# Mutating a nanobody against a Deinococcus PqqD family protein

The target is a PqqD family protein from Deinococcus: MTRRCLRGASIVCGMDTKMIWTTTPEVMATELPDAVVILDEGGEMYQLSGVARAIWLALPADLETLTATVTAQFEVGVQAAQADISAFLSEMTQKGLLTQSG

The starting binder is this nanobody, numbered sequentially along its chain: QVQLVESGGGLVQPGGSLRLSCAASGSTDGITGYGWYRQAPGEQRESVASMFILDMISYADSVKGRFTISRDNAKNTVALQMNSLKPEDTAVYYCHARVRLGGETYHYWGQGTQVTVSS

Computed backbone of the complex, before any changes:
């Protein structure tokens, strides 16, 4: 369902925009059969497997596309998947591994 | 409230292995990640291994390839398998959990378990 917000003194709801997450250009990623290993610009290493690996390999994408990708490959409910994917994208963006644009 | 209890520490020779375990209890439904930290005498506590949402994992450079973090959701436990131990790994190891509640993130720590690597 698309949400629209009216302008006002405070934020009432989210914008009806298609937010796209993209891998940060400066990170290096190596795809393995059961993982993705990421080296960020600061030298920190991350290992993604399972659902996290599937999300990374489907980028760039919006949340709707990532949710469909995860639910097609894994036995999870749509709302639970969407919540976990959203939290994961937020964490990755905070760590500088993803950027978002809308 | 979350309580964390570590076990599995001890004295081991260089090159040996230990497996640390951490049992989480209390209001565990909100746990979004686990970690293992360590602190040697006179040093600051440092991250050793972290497990984030969707089991994204990060290791400190000094332990990569030797240590493995894992979890068992059915038992609410997180483990740290430590192989090829070195004297430099001697420290108190702490279990850590992140809990998201009401838009806030809370951090919980165990009491720590001593790991000593000495010949």
């Amino acid at each position: 369902m698309t949400r629209r917000c009216l302008r006002g003194a405070s934020i009432v709801c989210g914008m009806d925009t298609k937010m796209i997450w993209t891998t940060t250009p400066e990170v290096m990623a190596t795809e393995l059969p059961d993982a993705v290993v990421i080296l960020d610009e600061g030298g920190e290493m991350y290992q993604l497997s399972g659902v996290a690996r599937a999300i990374w390999l489907a980028l760039p994408a919006d949340l709707e596309t990532l949710t469909a990708t995860v639910t097609a490959q894994f036995e999870v409910g749509v709302q639970a998947a969407q919540a976990d994917i959203s939290a994961f994208l937020s964490e990755m963006t905070q760590k500088g591994l993803l950027t978002q644009s809308g | 409230q979350v309580q964390l209890v570590e076990s599995g520490g001890g004295l081991v020779q260089p090159g040996g292995s230990l497996r640390l375990s951490c049992a989480a209890s209390g209001s565990t439904d909100g746990i979004t990640g686990y970690g293992w930290y360590r602190q040697a005498p006179g040093e600051q506590r440092e991250s050793v291994a972290s497990m984030f949402i969707l089991d994204m994992i990060s290791y400190a450079d000094s332990v990569k390839g030797r240590f493995t973090i894992s979890r068992d959701n059915a038992k609410n436990t997180v483990a740290l398998q430590m192989n090829s131990l070195k004297p430099e790994d001697t420290a108190v190891y702490y279990c850590h959990a992140r809990v998201r509640l009401g838009g806030e993130t809370y951090h919980y720590w165990g009491q720590g378990t001593q790991v000593t690597v000495s010949s």

Every structure and binding effect described here is computed, not measured.

1. L54V shortens the binder's Leu54, a CDR2 residue that rests against target Val51, Asp84 and Phe88. The prediction is a far worse binder than the starting design, which remains the baseline. No reliable bound structure emerges. Valine is still hydrophobic, but it probably cannot reach far enough toward these helical residues.

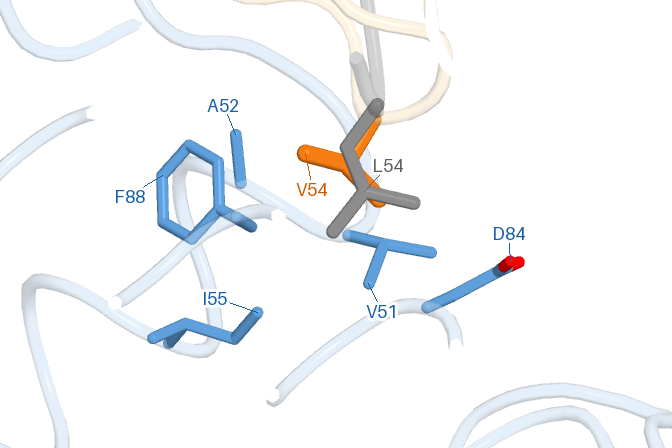
L54V, with the old side chain in gray, the new one in orange, and target residues including Val51, Asp84 and Phe88 in blue. Only one of the repeated predictions is pictured each time, with dashes for its possible hydrogen bonds; the text counts only contacts that most of the models share.

2. F52R puts arginine in place of Phe52, whose ring extends from CDR2 to lie against target Glu91 and Lys95. The computed effect on binding is strongly unfavorable, and the binder's placement becomes uncertain. Arginine could in principle pair with Glu91, but it gives up the ring's packing and may be repelled by Lys95.

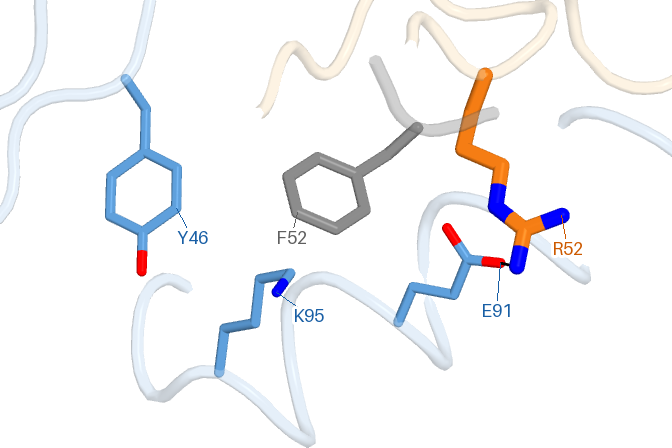
F52R beside target Tyr46, Glu91 and Lys95.

3. L54D places a carboxylate where Leu54 meets target Val51, Asp84 and Phe88. Predicted binding is severely impaired relative to the baseline, with no convincing complex. A charge is costly to bury among nonpolar side chains, and this one would probably also repel the target's Asp84.

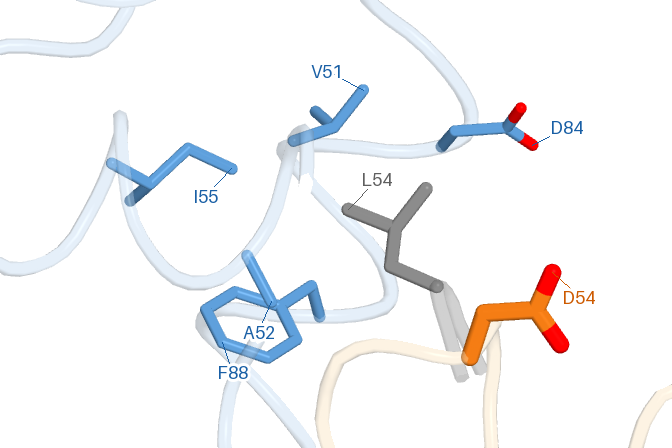
L54D laid onto the baseline's pose, near target Val51, Asp84 and Phe88.

4. I53H swaps CDR2's Ile53, which touches target Ala87 and Phe88, for histidine. In the calculations, this is a large setback. The new contacts cannot be read with confidence, but a flat, polar ring is plausibly a poor match for this nonpolar patch of helix.

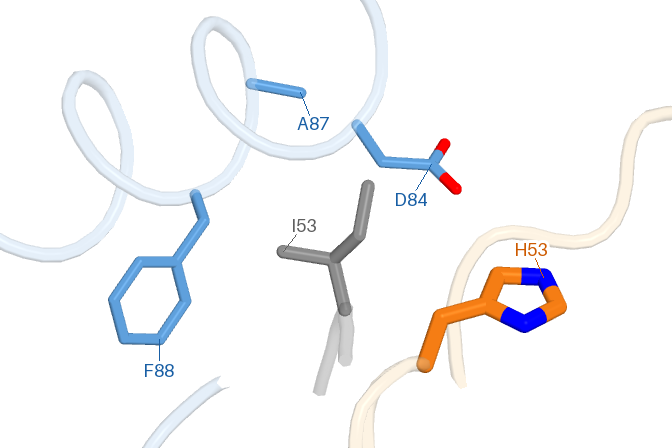
I53H overlaid on the baseline's pose, with target Asp84, Ala87 and Phe88.

5. I53M gives the same position, next to target Ala87 and Phe88, a longer, unbranched side chain. With this mutation, the binder is expected to underperform the baseline, and its bound position is unclear. Since methionine is also nonpolar, isoleucine's compact shape seems to matter as well as its hydrophobicity.

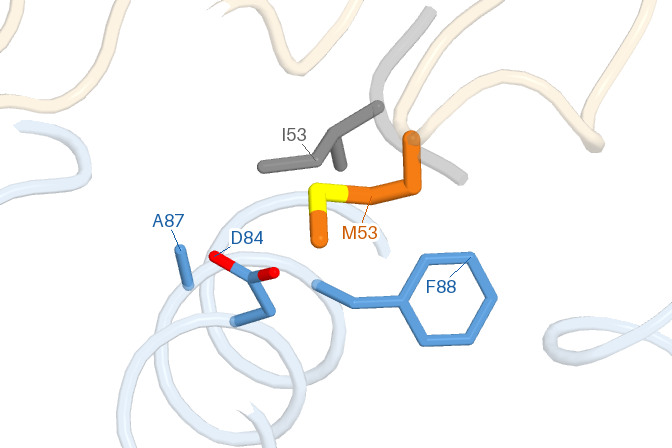
I53M near target Asp84, Ala87 and Phe88.

6. F52H exchanges the phenyl ring lying against target Glu91 and Lys95 for a smaller, more polar imidazole. The result is a much worse predicted binder, without a dependable bound structure. Aromatic character alone appears insufficient, perhaps because the carbon stems of those charged target residues need a broad nonpolar partner.

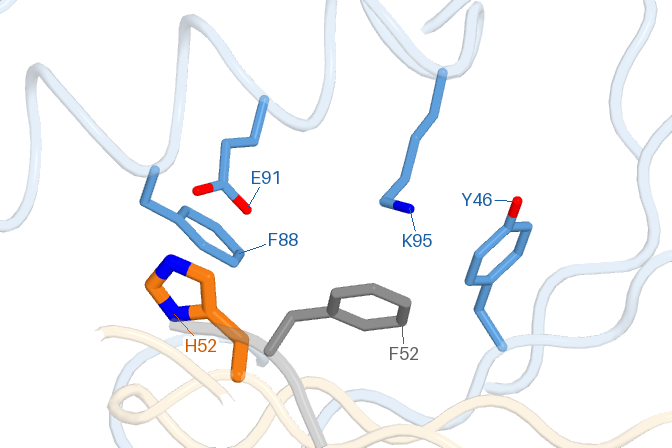
F52H among target Tyr46, Phe88, Glu91 and Lys95.

7. S58V replaces CDR2's Ser58, which hydrogen-bonds to target Glu44 and the Met45 backbone and touches Tyr46. The modelled effect is unfavorable, and the docking is uncertain. Valine's side chain cannot donate a hydrogen bond, so the loss of a polar link to this target strand is a likely cause.

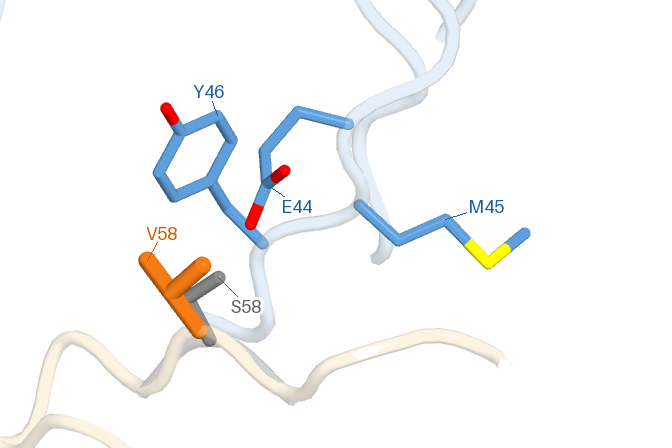
S58V laid onto the baseline's pose, beside target Glu44, Met45 and Tyr46.

8. I57L moves the side-chain branch of Ile57, a CDR2 residue whose backbone hydrogen-bonds to that of target Gln47. Predicted binding is improved, and this design becomes the baseline. Leu57 keeps the bond, while the binder's Tyr59 gains a backbone hydrogen bond with target Met45. Moving the branch away from the main chain may let this stretch pair more fully with the target's strand.

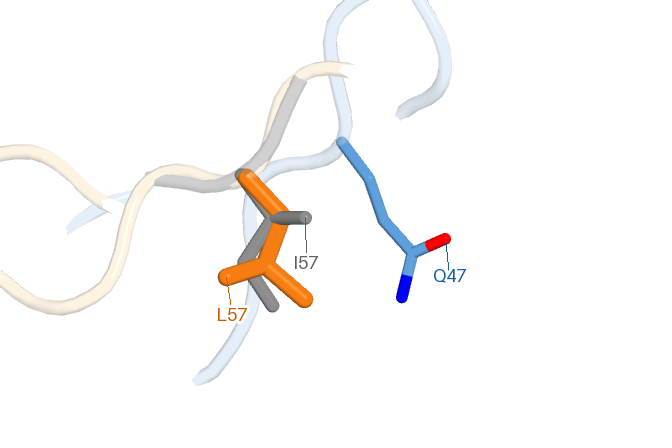
I57L next to target Gln47.

9. M56F puts a ring at CDR2's Met56, which nestles among target Tyr46, Leu48, Phe88, Met92 and Lys95. This amounts to a major predicted setback, with no trustworthy model of the complex. Flexible methionine can bend into the space between strand and helix, where a wide, rigid ring probably does not fit.

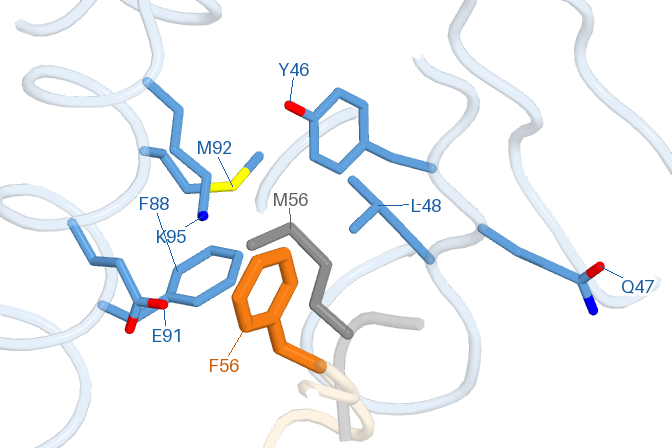
M56F among target Tyr46, Leu48, Phe88, Met92 and Lys95.

10. I53Y introduces tyrosine where Ile53 contacts target Ala87 and Phe88. A binder carrying it is expected to fall far short of the baseline. Its placement is unresolved, though the bulky ring may crowd a helix surface that accommodates isoleucine.

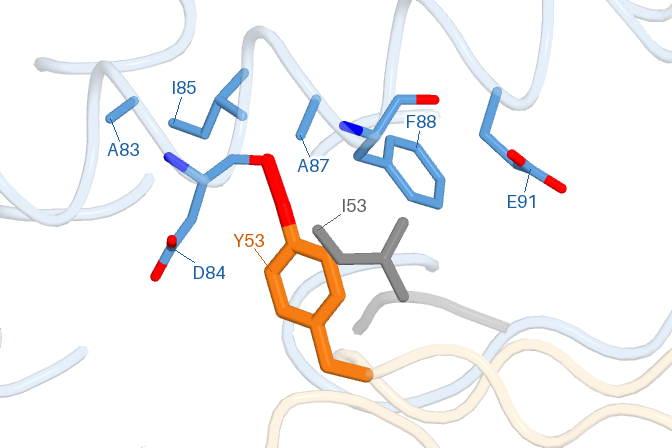
I53Y with nearby target residues, including Asp84, Ala87 and Phe88.

11. L54F enlarges Leu54, the side chain facing target Val51, Asp84 and Phe88. The prediction is a better binder, so L54F joins I57L in the baseline. Phe54 keeps those neighbors and also reaches target Ala52, Ile55 and Ile85, apparently filling a hydrophobic pocket that leucine only partly occupies. Elsewhere, binder Ile53 shifts from target Ala87 to Asp84, and binder Ser58 and Asp61 settle against target Glu44 and Gly43, respectively.

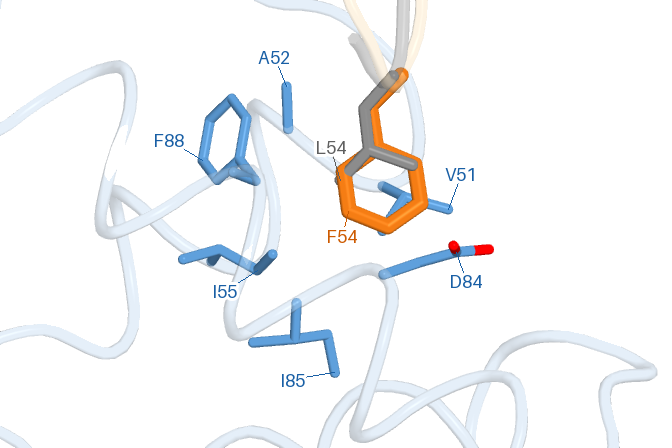
L54F among target Val51, Ala52, Ile55, Asp84, Ile85 and Phe88.

12. I53M is now made alongside Phe54 and Leu57, with Ile53 touching target Asp84 and Phe88. Its computed effect is strongly unfavorable. Met53 contacts target Asp84 and Ala87 but leaves Phe88, while binder Phe52 trades target Lys95 for Phe88. The packing recently gained by binder Ser58 and Asp61 also disappears, suggesting that isoleucine helps seat the whole loop.

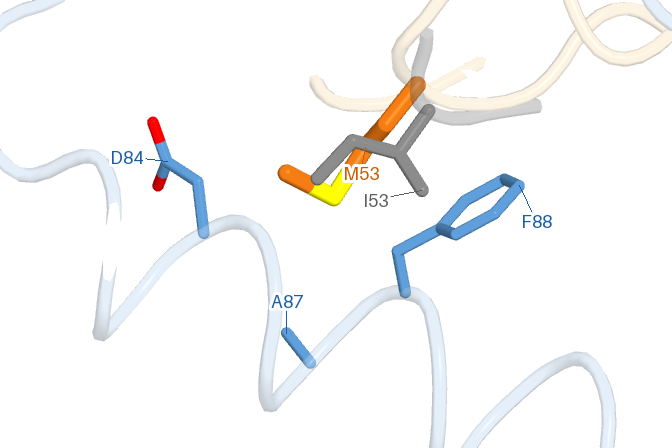
I53M beside target Asp84, Ala87 and Phe88.

13. D55T changes CDR2's Asp55, which only grazes target Gln47 and Ser49. Modelled binding is greatly impaired, and no clear binding mode remains. Such faint contacts do not explain the loss. Aspartate often supports tight turns, so one possibility is that threonine distorts the loop.

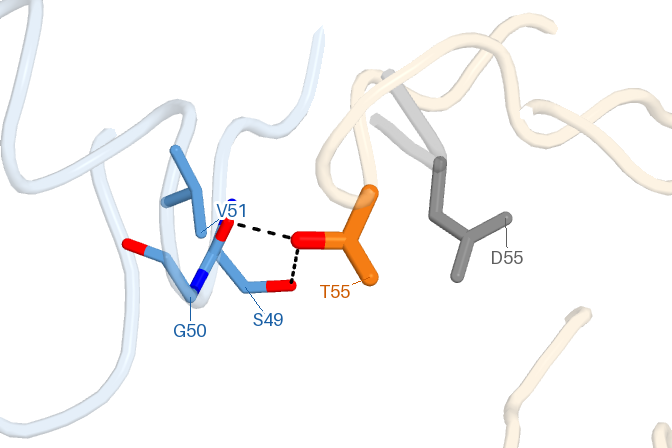
D55T near target Ser49, Gly50 and Val51.

14. S58R substitutes arginine for Ser58, which now hydrogen-bonds to target Glu44 and lies against both it and Tyr46. This is a predicted improvement, carried forward with I57L and L54F. Arg58 retains the packing and forms a salt bridge with Glu44. That charge pairing seems to outweigh the costs around target Lys95, which loses contact with binder Met56 and sits near the like charges of binder Arg58 and Arg98.

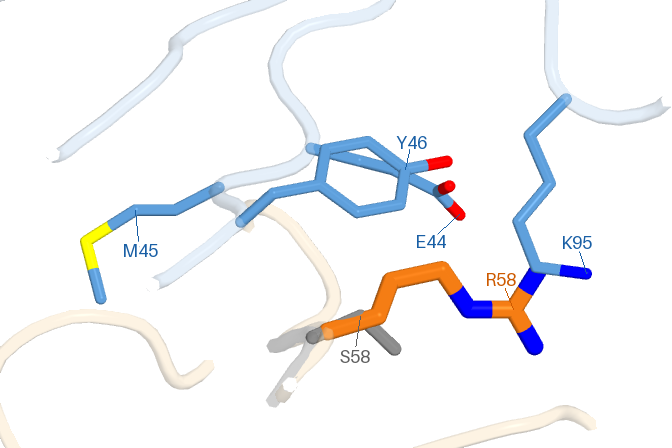
S58R with target Glu44, Met45, Tyr46 and Lys95.

15. F52I replaces Phe52, still against target Glu91 and Lys95, with a branched aliphatic residue. With it, the binder is predicted to trail the baseline by a wide margin, and the complex is poorly defined. Isoleucine remains hydrophobic but presumably cannot reproduce the ring's reach and flat face.

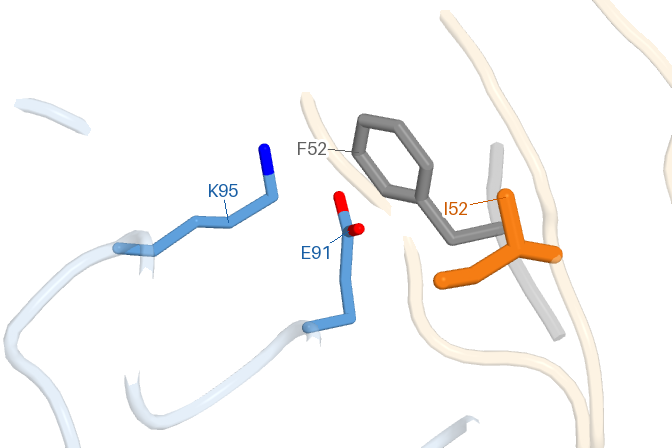
F52I beside target Glu91 and Lys95.

16. I53P puts proline where Ile53 meets target Asp84 and Phe88. The calculations give a far worse binder. Pro53 only brushes Phe88 and no longer rests on Asp84, and although binder Arg98 is no longer close to target Lys95, that does not compensate. Proline probably offers too little reach and may also strain the loop.

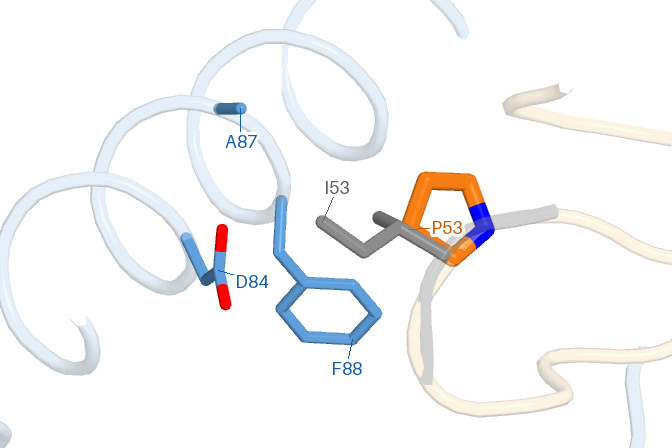
I53P near target Asp84, Ala87 and Phe88.

17. F52G removes the side chain with which Phe52 contacts target Glu91 and Lys95. The predicted effect is highly unfavorable, leaving no credible bound arrangement. Glycine likely leaves a gap at the interface and makes CDR2 more flexible.

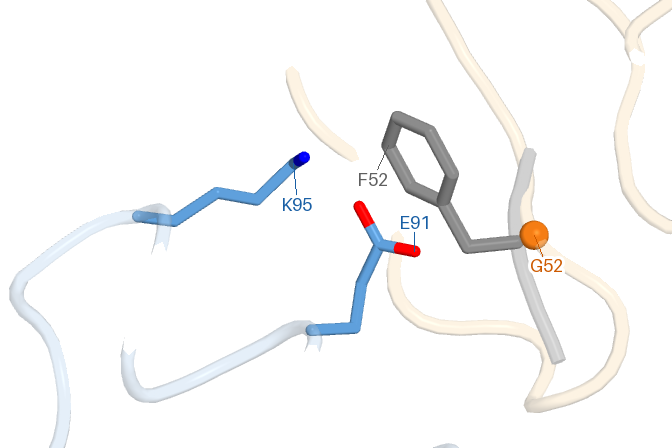
F52G overlaid on the baseline's pose, with target Glu91 and Lys95.

18. L57M alters Leu57, which by now lies against target Gln47 as well as sharing a backbone hydrogen bond with it. Predicted binding is essentially preserved, and the baseline keeps leucine. Met57 holds the bond but loses the packing, while Arg100 in the binder's CDR3 gains a salt bridge with target Glu91. These changes may cancel, or the backbone bond may simply matter more.

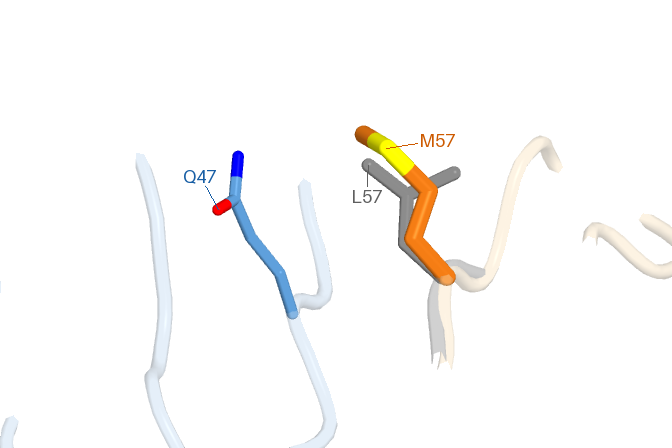
L57M next to target Gln47.

19. Y59F removes the hydroxyl from CDR2's Tyr59, which leans on target Met45 and pairs with its backbone. This comes out as a neutral change in the prediction, so tyrosine stays. Phe59 keeps both interactions, suggesting that the hydroxyl adds little. Meanwhile, binder Met56 regains contact with target Lys95, and framework Lys64 loses a hydrogen bond to the backbone of target Gly43.

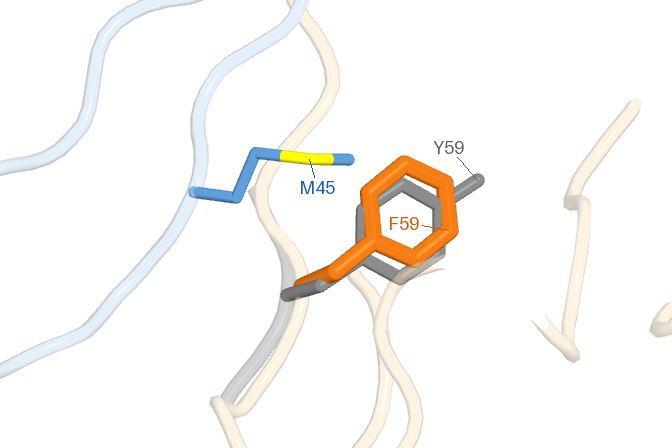
Y59F beside target Met45.

The best design combines I57L, L54F and S58R. It has a confidently modelled interface and is predicted to bind far better than the starting nanobody: QVQLVESGGGLVQPGGSLRLSCAASGSTDGITGYGWYRQAPGEQRESVASMFIFDMLRYADSVKGRFTISRDNAKNTVALQMNSLKPEDTAVYYCHARVRLGGETYHYWGQGTQVTVSS

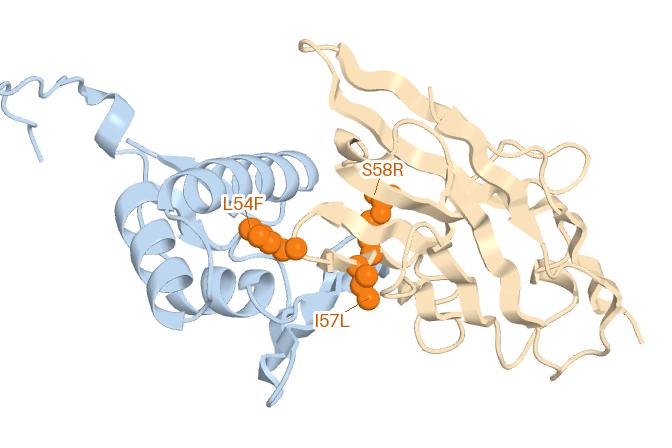
The final complex, with the target in pale blue, the binder in pale orange and the side chains that differ from the start as orange spheres.

Against this target, the predictions favor an interface carried by CDR2, with closely fitted nonpolar side chains facing the helices. Binder position 54 does best with a large hydrophobic ring in the pocket around target Val51, Ile55, Ile85 and Phe88. Among the residues tried, position 52 prefers phenylalanine against target Glu91 and Lys95, position 53 isoleucine against Phe88, and position 56 flexible methionine between strand and helix.

Along the target's strand, the predictions favor backbone pairing and complementary charge. Binder positions 57 and 59 hydrogen-bond to target Gln47 and Met45, accepting leucine or methionine at 57 and tyrosine or phenylalanine at 59. Between them, arginine at 58 pairs with target Glu44. Framework Asp61 and Lys64 add contacts nearby and CDR3's Arg98 forms a salt bridge with target Glu91, though no mutation tests their importance.

The changes to avoid, on these predictions, are a shorter or acidic residue at binder position 54, a rigid ring at 56, valine at 58, and substitutions of Phe52 or Ile53, even hydrophobic ones. Asp55 is also worth keeping: it hardly meets the target, yet threonine there sharply weakens predicted binding.